# A nanobody against an ArsR/SmtB regulator, one side chain at a time

The target was a gammaproteobacterial transcription factor of the ArsR/SmtB metalloregulator family. Its binding site was mostly helical, with a short loop and part of a strand alongside. Nothing here was measured: all structures and binding effects were computational predictions.

Target sequence: MSPLSFYKCLADDTRLKILLLLVTHKSLCVCDLIDALSLSQPKISRHLADLRKCNVVEAQRQGKWMYYQLHTGLPEWAQRVLKTTEQANQDYMQEAYNRLEHAMSNNCQETSS

Starting nanobody: EVQLVESGGGLVQPGGSLRLSCAASGFISISGAYIGWVRRAPGKGEELVARILPYNGDTYYADSVKGRFTISADISKNTAYLQMNSLRVEDTAVYYCARRDIYLRRSGRPVIWGQGTLVTVSS

Modelled complex:
């Protein structure tokens, strides 16, 4: 993977946010991304297809669901770029994290009622 | 592969202090997930001691440790810390760092566990 192709793949607001979510989580499905980004399923699916085409994410079927993760062949320097970007730019991800937190708070409690 | 690397356990007298550390190795960030400690004492079940959501600093403490323990995170070092002050014999346990995604829609979201570190409080 060339650096230019990698940075061209990152040069979109939605694609970058998807990648930074995958830095903070091992794997995600389309519904996780819909919740985090508050975007339509067709738009999320389109961006995931673009990320697969540029070899930055890979998909795996687990039962009836498609899960996405960072491509296992992603070079260490590219992984560092994503990690450093996320660590230094939490404000950029704040709304996505807020939406995930609100989804969590609306779900069941684990134990005693 | 995501790993949590723990450190800071040991033997301490009652009233003493220890600081536990939990660093996420590899490229995964602690920012968007809960990170904290669960402890397991002999003859007792697991107890959630403390957790933090690093992106906003939201914390939880078990009643048994409130006022004595402080959890914190340094996102730039990808590390969480548990400062344990005024330690008691009852705090003796194996302490496990745990990281949990905040997505709840899907069952089976993995909890990532550290190897555990022994804390012994005895005179």
């Amino acid at each position: 993977m060339s650096p230019l192709s990698f940075y061209k793949c990152l040069a979109d607001d939605t694609r970058l946010k998807i990648l930074l979510l995958l830095v903070t989580h091992k794997s995600l499905c389309v519904c996780d991304l819909i919740d985090a980004l508050s975007l339509s399923q067709p738009k999320i699916s389109r961006h995931l297809a673009d990320l697969r085409k540029c070899n930055v994410v890979e998909a795996q079927r687990q039962g009836k669901w498609m899960y996405y993760q960072l491509h296992t062949g992603l070079p260490e320097w590219a992984q560092r770029v994503l990690k450093t970007t996320e660590q230094a730019n939490q404000d950029y991800m704040q709304e996505a994290y807020n939406r995930l937190e609100h989804a969590m708070s609306n779900n069941c409690q684990e134990t005693s009622s | 592969e995501v790993q949590l690397v723990e450190s800071g356990g040991g033997l301490v007298q009652p009233g003493g202090s220890l600081r536990l550390s939990c660093a996420a190795s590899g490229f995964i960030s602690i920012s968007g997930a809960y990170i904290g400690w669960v402890r397991r004492a002999p003859g007792k079940g697991e107890e959630l001691v403390a957790r933090i959501l690093p992106y906003n600093g939201d914390t939880y403490y078990a009643d048994s440790v409130k006022g004595r323990f402080t959890i914190s995170a340094d996102i730039s070092k990808n590390t969480a810390y548990l400062q344990m002050n005024s330690l008691r014999v009852e705090d003796t346990a194996v302490y496990y760092c745990a990281r949990r995604d905040i997505y709840l829609r899907r069952s089976g979201r993995p909890v990532i566990w550290g190897q555990g570190t022994l804390v012994t409080v005895s005179s």

Each variant added one mutation to the baseline, the best design so far. Numbering runs sequentially along each chain, without an antibody scheme.

## Around the target's Thr24 and His25

D101H replaced the binder's Asp101, which rested against target His25 from CDR3, the third binding loop. Relative to the baseline, it was predicted to disfavor complex formation. No reliable pose emerged, though the site may prefer a small acidic side chain.

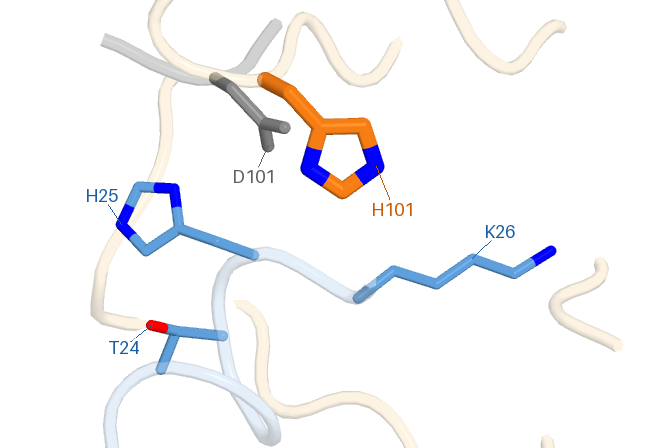
D101H near target Thr24, His25 and Lys26, with the old side chain gray, the new one orange and target residues blue. Each close-up shows one of several predicted models, with close polar atoms joined by dashes; the description keeps to bonds found in a majority of the models.

R99L changed CDR3's Arg99, which hydrogen-bonded to the backbone of target Thr24. Predicted binding suffered badly, and the binder could not be placed with confidence. Leucine may have lacked the necessary reach or charge.

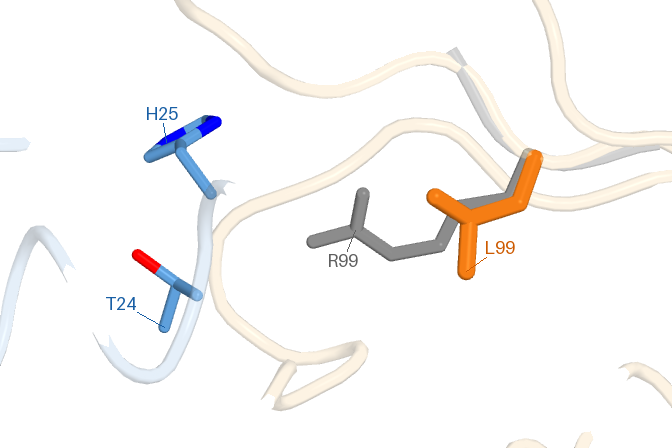
R99L overlaid on the earlier pose, near target Thr24 and His25.

In CDR1, A33E replaced an alanine that grazed target His25. Carrying it, the binder was expected to attach far less firmly. With no dependable pose, crowding by the larger, charged glutamate was only a guess.

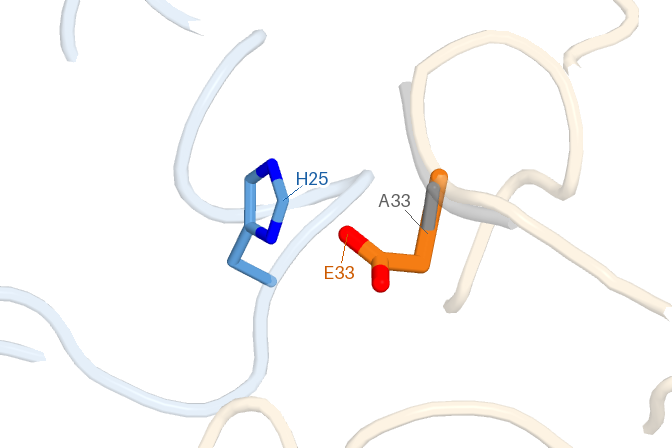
A33E overlaid on the earlier pose, beside target His25.

G32H added a ring at the binder's Gly32, whose backbone hydrogen-bonded to target His25. Modelled association was strongly disfavored, with no convincing pose. A rigid, polar ring may have fitted poorly there.

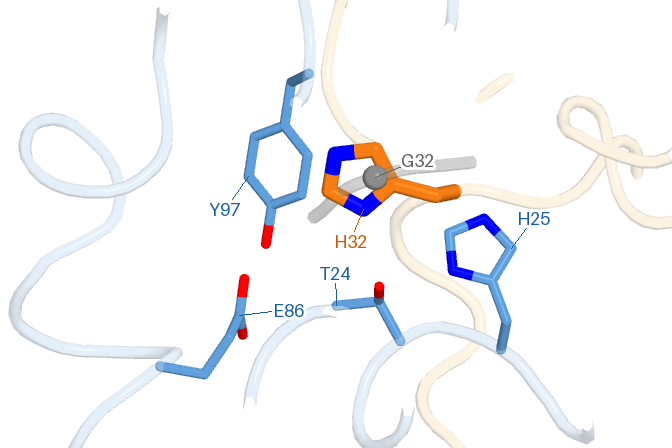
G32H among target Thr24, His25, Glu86 and Tyr97.

## Along the target's helices

Y55I altered CDR2's Tyr55, which lay against target Tyr97 and hydrogen-bonded to Asn98 and Glu101. Complex formation was predicted to be far less favorable. The pose was uncertain, but isoleucine lacks both the ring and the hydroxyl that probably suited this patch.

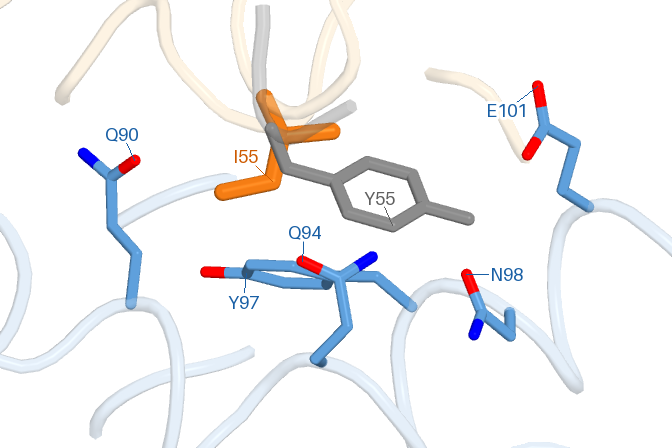
Y55I facing target Tyr97, Asn98 and Glu101.

G26W replaced CDR1's Gly26, whose backbone hydrogen-bonded to target Lys83. It helped predicted binding and became the baseline. Trp26 lay against target Glu76, Gln79 and Arg80, whose side-chain carbons plausibly made a shelf for its ring. As the pose shifted, the binder's Phe27 lost its packing and Ser29 a backbone bond, while Tyr55, Ile102 and Tyr103 gained contacts.

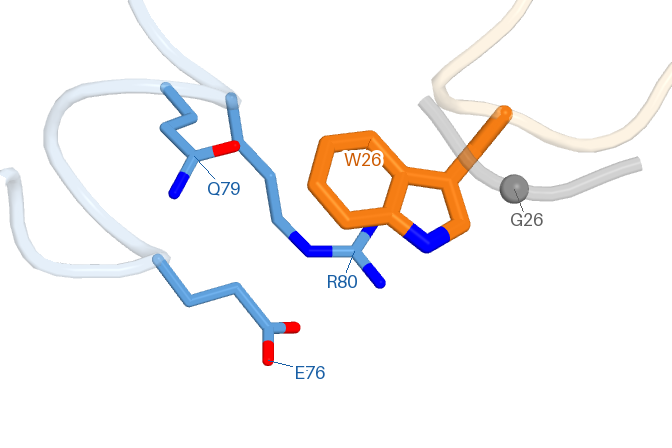
G26W near target Glu76, Gln79 and Arg80, with the old binder overlaid on the new pose.

## The target's loop and nearby Glu101

D101N swapped the binder's acid beside target His25 for an amide. The variant was expected to hold far less firmly and gave no trustworthy pose. Since asparagine is about the size of aspartate, this and D101H suggested that the negative charge mattered.

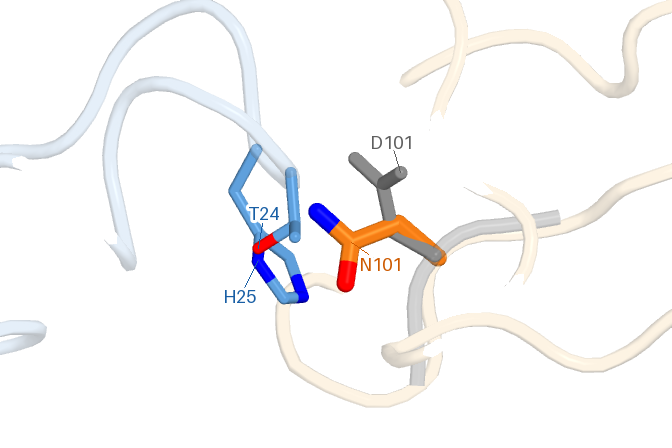
D101N overlaid on the earlier pose, near target Thr24 and His25.

I28E put a charge at CDR1's Ile28, which now only brushed target Lys83. Computed association fell below the baseline. Glu28 formed a salt bridge with target Lys26, but the binder's Trp26 lost some packing and Arg99 its hydrogen bond, apparently a poor trade.

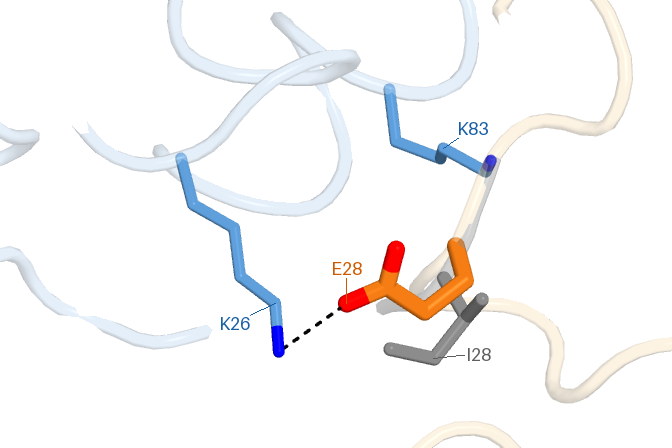
I28E with target Lys26 and Lys83.

L53N changed CDR2's Leu53, in faint contact with target Glu101. It was predicted to disfavor the complex strongly, leaving no clear pose. That faint contact could not explain the loss; perhaps leucine supported the loop's shape.

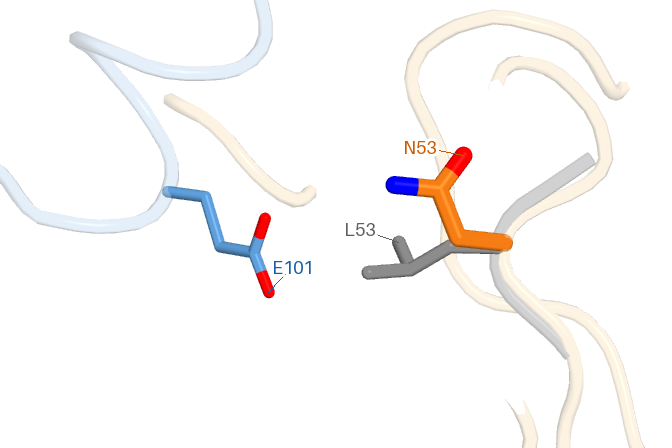
L53N overlaid on the earlier pose, beside target Glu101.

## Along CDR3

Y103G removed a binder side chain that hydrogen-bonded to target Asp32 and Asp35 and pressed against Asp32, Leu100 and Ala103. Predicted binding improved greatly, and the mutation joined G26W in the baseline. Gly103 only skimmed target Leu100 and Glu101, but the backbone of binder Ile102 gained a hydrogen bond to target His25. Glycine may have let the loop settle better, outweighing tyrosine's contacts.

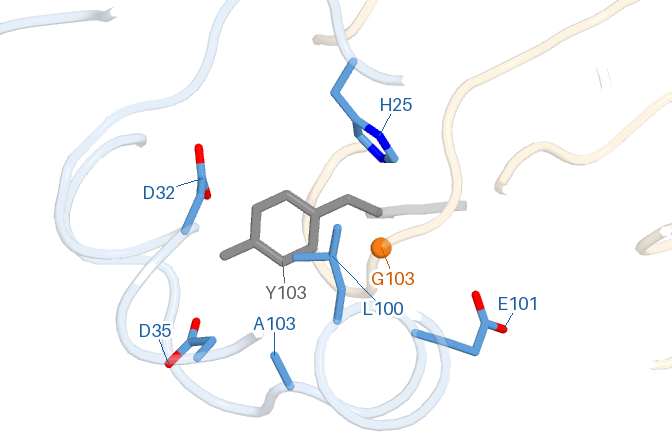
Y103G among target His25, Asp32, Asp35 and Leu100.

R109Q replaced the binder's Arg109, hydrogen-bonded to the backbone of target Ser27. The variant was expected to attach about as firmly and was not kept. Gln109 leaned on target Lys26, possibly trading one modest contact for another.

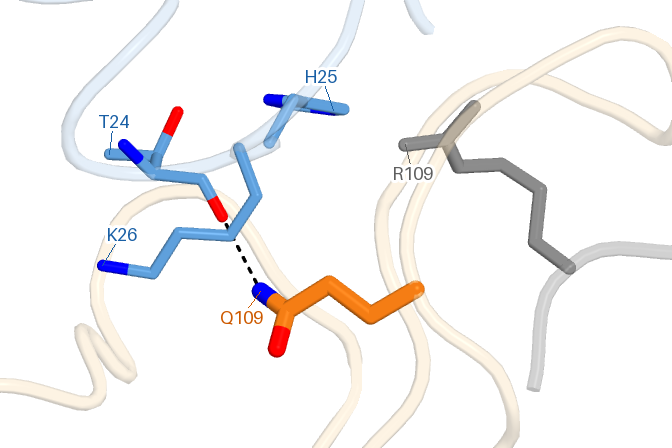
R109Q near target Thr24, His25 and Lys26, with the old binder overlaid on the new pose.

R106N changed the binder's Arg106, which had no consistent target partner in this baseline. Modelled association was on par, so arginine stayed. Asn106 found no partner either, which may explain the tie, although binder Arg109 gained a bond to the backbone of target His25.

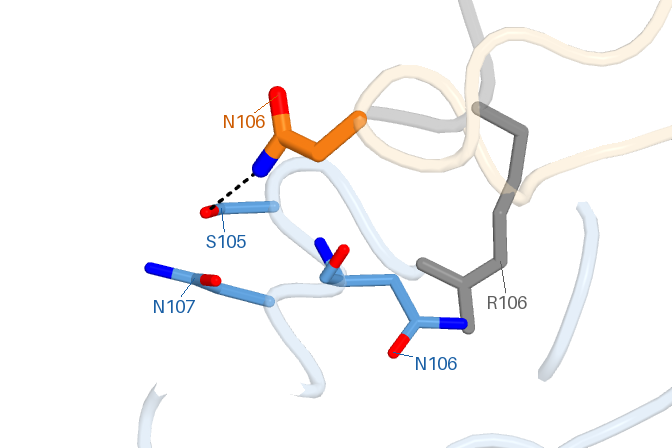
R106N near target Ser105, Asn106 and Asn107, with the old binder overlaid on the new pose.

L104G removed a binder leucine that scarcely reached target Leu100. Predicted complex formation was essentially unaffected, and the baseline stood. Gly104 made no lasting contact, suggesting a dispensable side chain. New links from binder Ser107 to target Gln109 and binder Arg109 to target Asp32 brought no evident net gain.

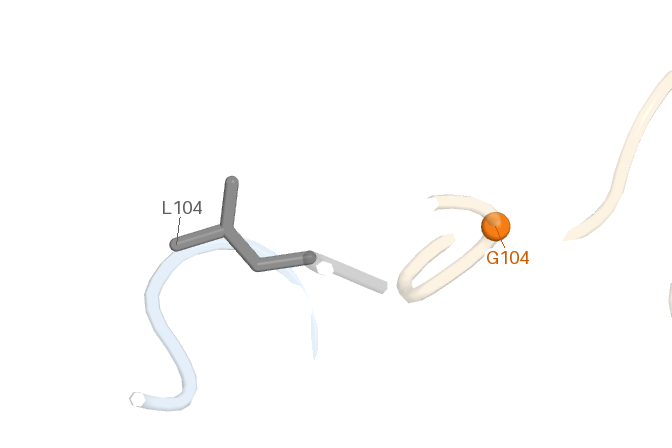
L104G with the old binder overlaid on the new pose and no target residue close enough to draw.

R99N shortened the binder side chain that bonded to the backbone of target Thr24. It sharply hurt predicted binding and yielded no reliable pose. With both leucine and asparagine faring badly, arginine's length or charge seemed important.

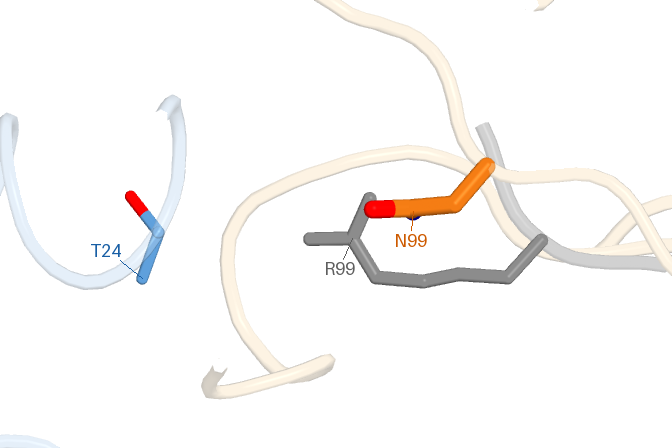
R99N beside target Thr24.

## Where CDR1 and CDR3 meet the target

G32L enlarged the binder's Gly32, by now only lightly touching target His25 and Tyr97. The binder was expected to attach more firmly, and the mutation was carried forward. Leu32 nestled against target Thr24, His25 and Tyr97, so a pliable, nonpolar side chain apparently fitted where histidine had not.

The pose shifted too, and framework Asn78 gained a hydrogen bond to target Lys83. Binder Arg99 lost its bond to target Thr24, hinting that its value went beyond that contact.

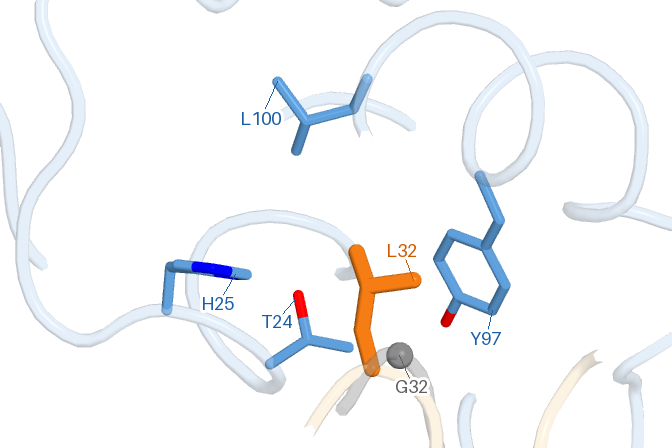
G32L among target Thr24, His25, Tyr97 and Leu100.

L32M exchanged that newly packed leucine for methionine. Computed association roughly matched the baseline, which kept leucine. Met32 retained the same partners and reached target Leu100 and Glu101, but binder Asp58 came near the like-charged Glu101, perhaps offsetting any benefit.

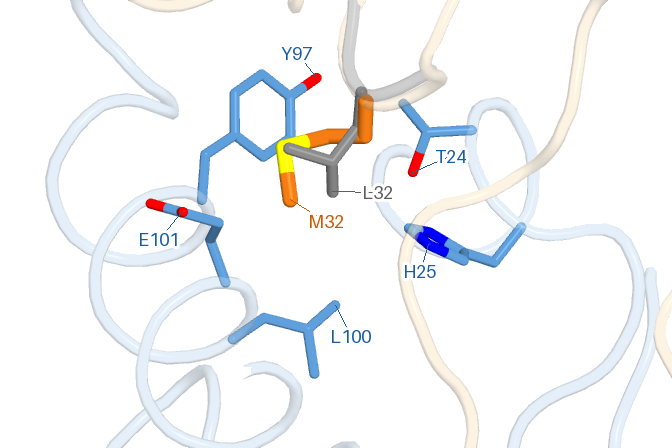
L32M among target Thr24, His25, Tyr97, Leu100 and Glu101.

S29T added a methyl group to CDR1's Ser29, which touched target Val23 and hydrogen-bonded to Glu86. It was predicted to disfavor the complex. Thr29 packed against target Val23 and Lys83 but lost the Glu86 bond, possibly because branching turned its hydroxyl away. Binder Tyr55 and Asn78 also lost hydrogen bonds.

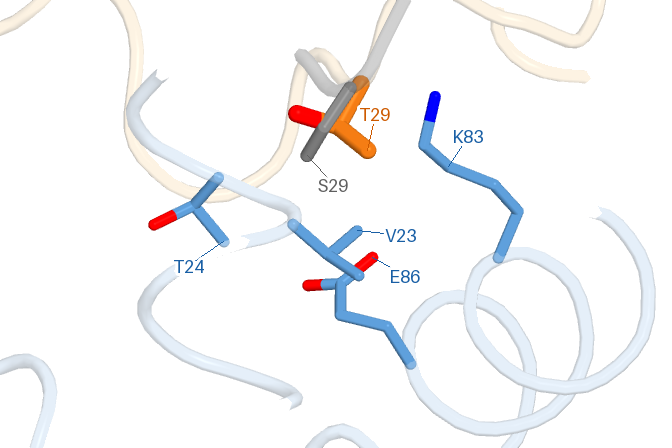
S29T near target Val23, Thr24, Lys83 and Glu86.

R106F replaced CDR3's Arg106, which now formed a salt bridge with target Asp32 and both packed against and hydrogen-bonded to Tyr67. The mutation looked neutral for predicted binding and was not adopted. Phe106 rested on target Met104 instead, and that nonpolar contact may have compensated.

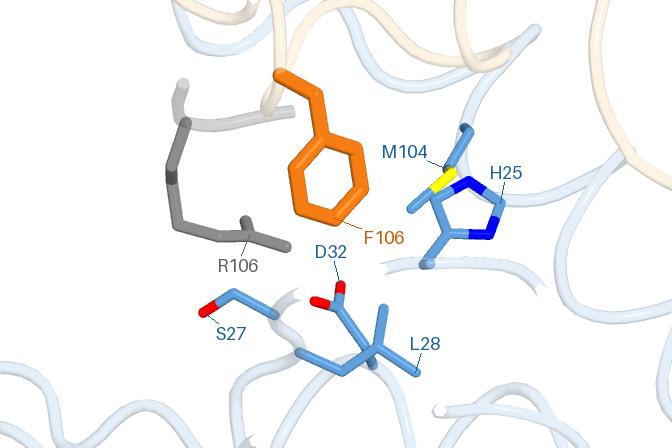
R106F near target Asp32 and Met104, with the old binder overlaid on the new pose.

I28N put an amide at the binder's Ile28, still in marginal contact with target Lys83. The variant was expected to attach far less firmly. In a shifted pose, Asn28 skimmed target Leu22 through Lys26. Binder Phe27 regained packing, but Trp26 lost some, and framework Ser76 and Asn78 lost hydrogen bonds. Together with I28E, this suggested that a nonpolar residue here helped position CDR1.

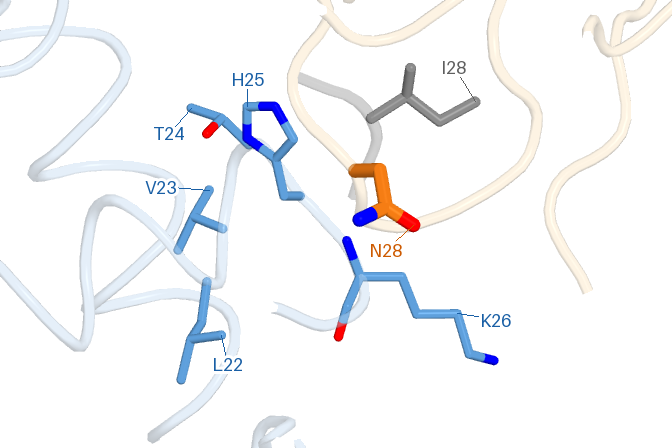
I28N alongside target Leu22 through Lys26.

## What this target wants from a binder

The best design combined G26W, G32L and Y103G, and its predicted binding was far better than that of the start.

Final sequence: EVQLVESGGGLVQPGGSLRLSCAASWFISISLAYIGWVRRAPGKGEELVARILPYNGDTYYADSVKGRFTISADISKNTAYLQMNSLRVEDTAVYYCARRDIGLRRSGRPVIWGQGTLVTVSS

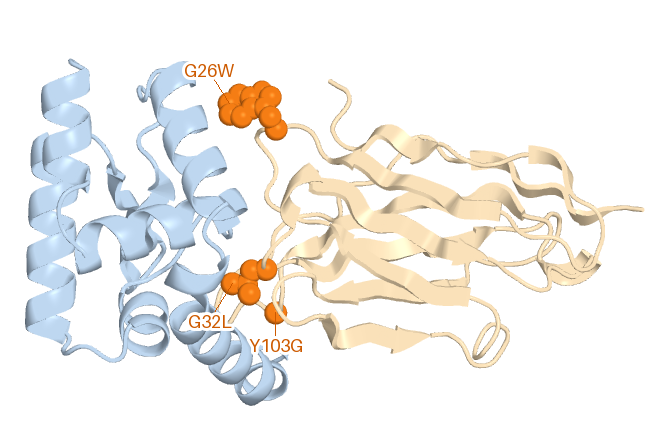
The final complex, with the target pale blue, the binder pale orange and side chains that differ from the start as orange spheres.

The predictions favored a broad ring at binder position 26 against target Glu76, Gln79 and Arg80, and leucine or methionine at 32 against target Thr24, His25 and Tyr97. They also favored binder Ser29 bonding to target Glu86, Tyr55 on target Tyr97 and Asn98, and an acidic Asp101 beside target His25. Arginine was preferred at binder position 99 and glycine over tyrosine at 103, while 104, 106 and 109 tolerated the substitutions tried. Binder Ser31, Ile102 and framework Ile75, Ser76 and Asn78 also made contacts, but were never varied.

The predictions argued against histidine at binder position 32, glutamate at 33, threonine at 29, and polar replacements for Ile28 or Leu53. Those last two hardly touched the target, so a sparse contact was no guarantee that a residue could be spared.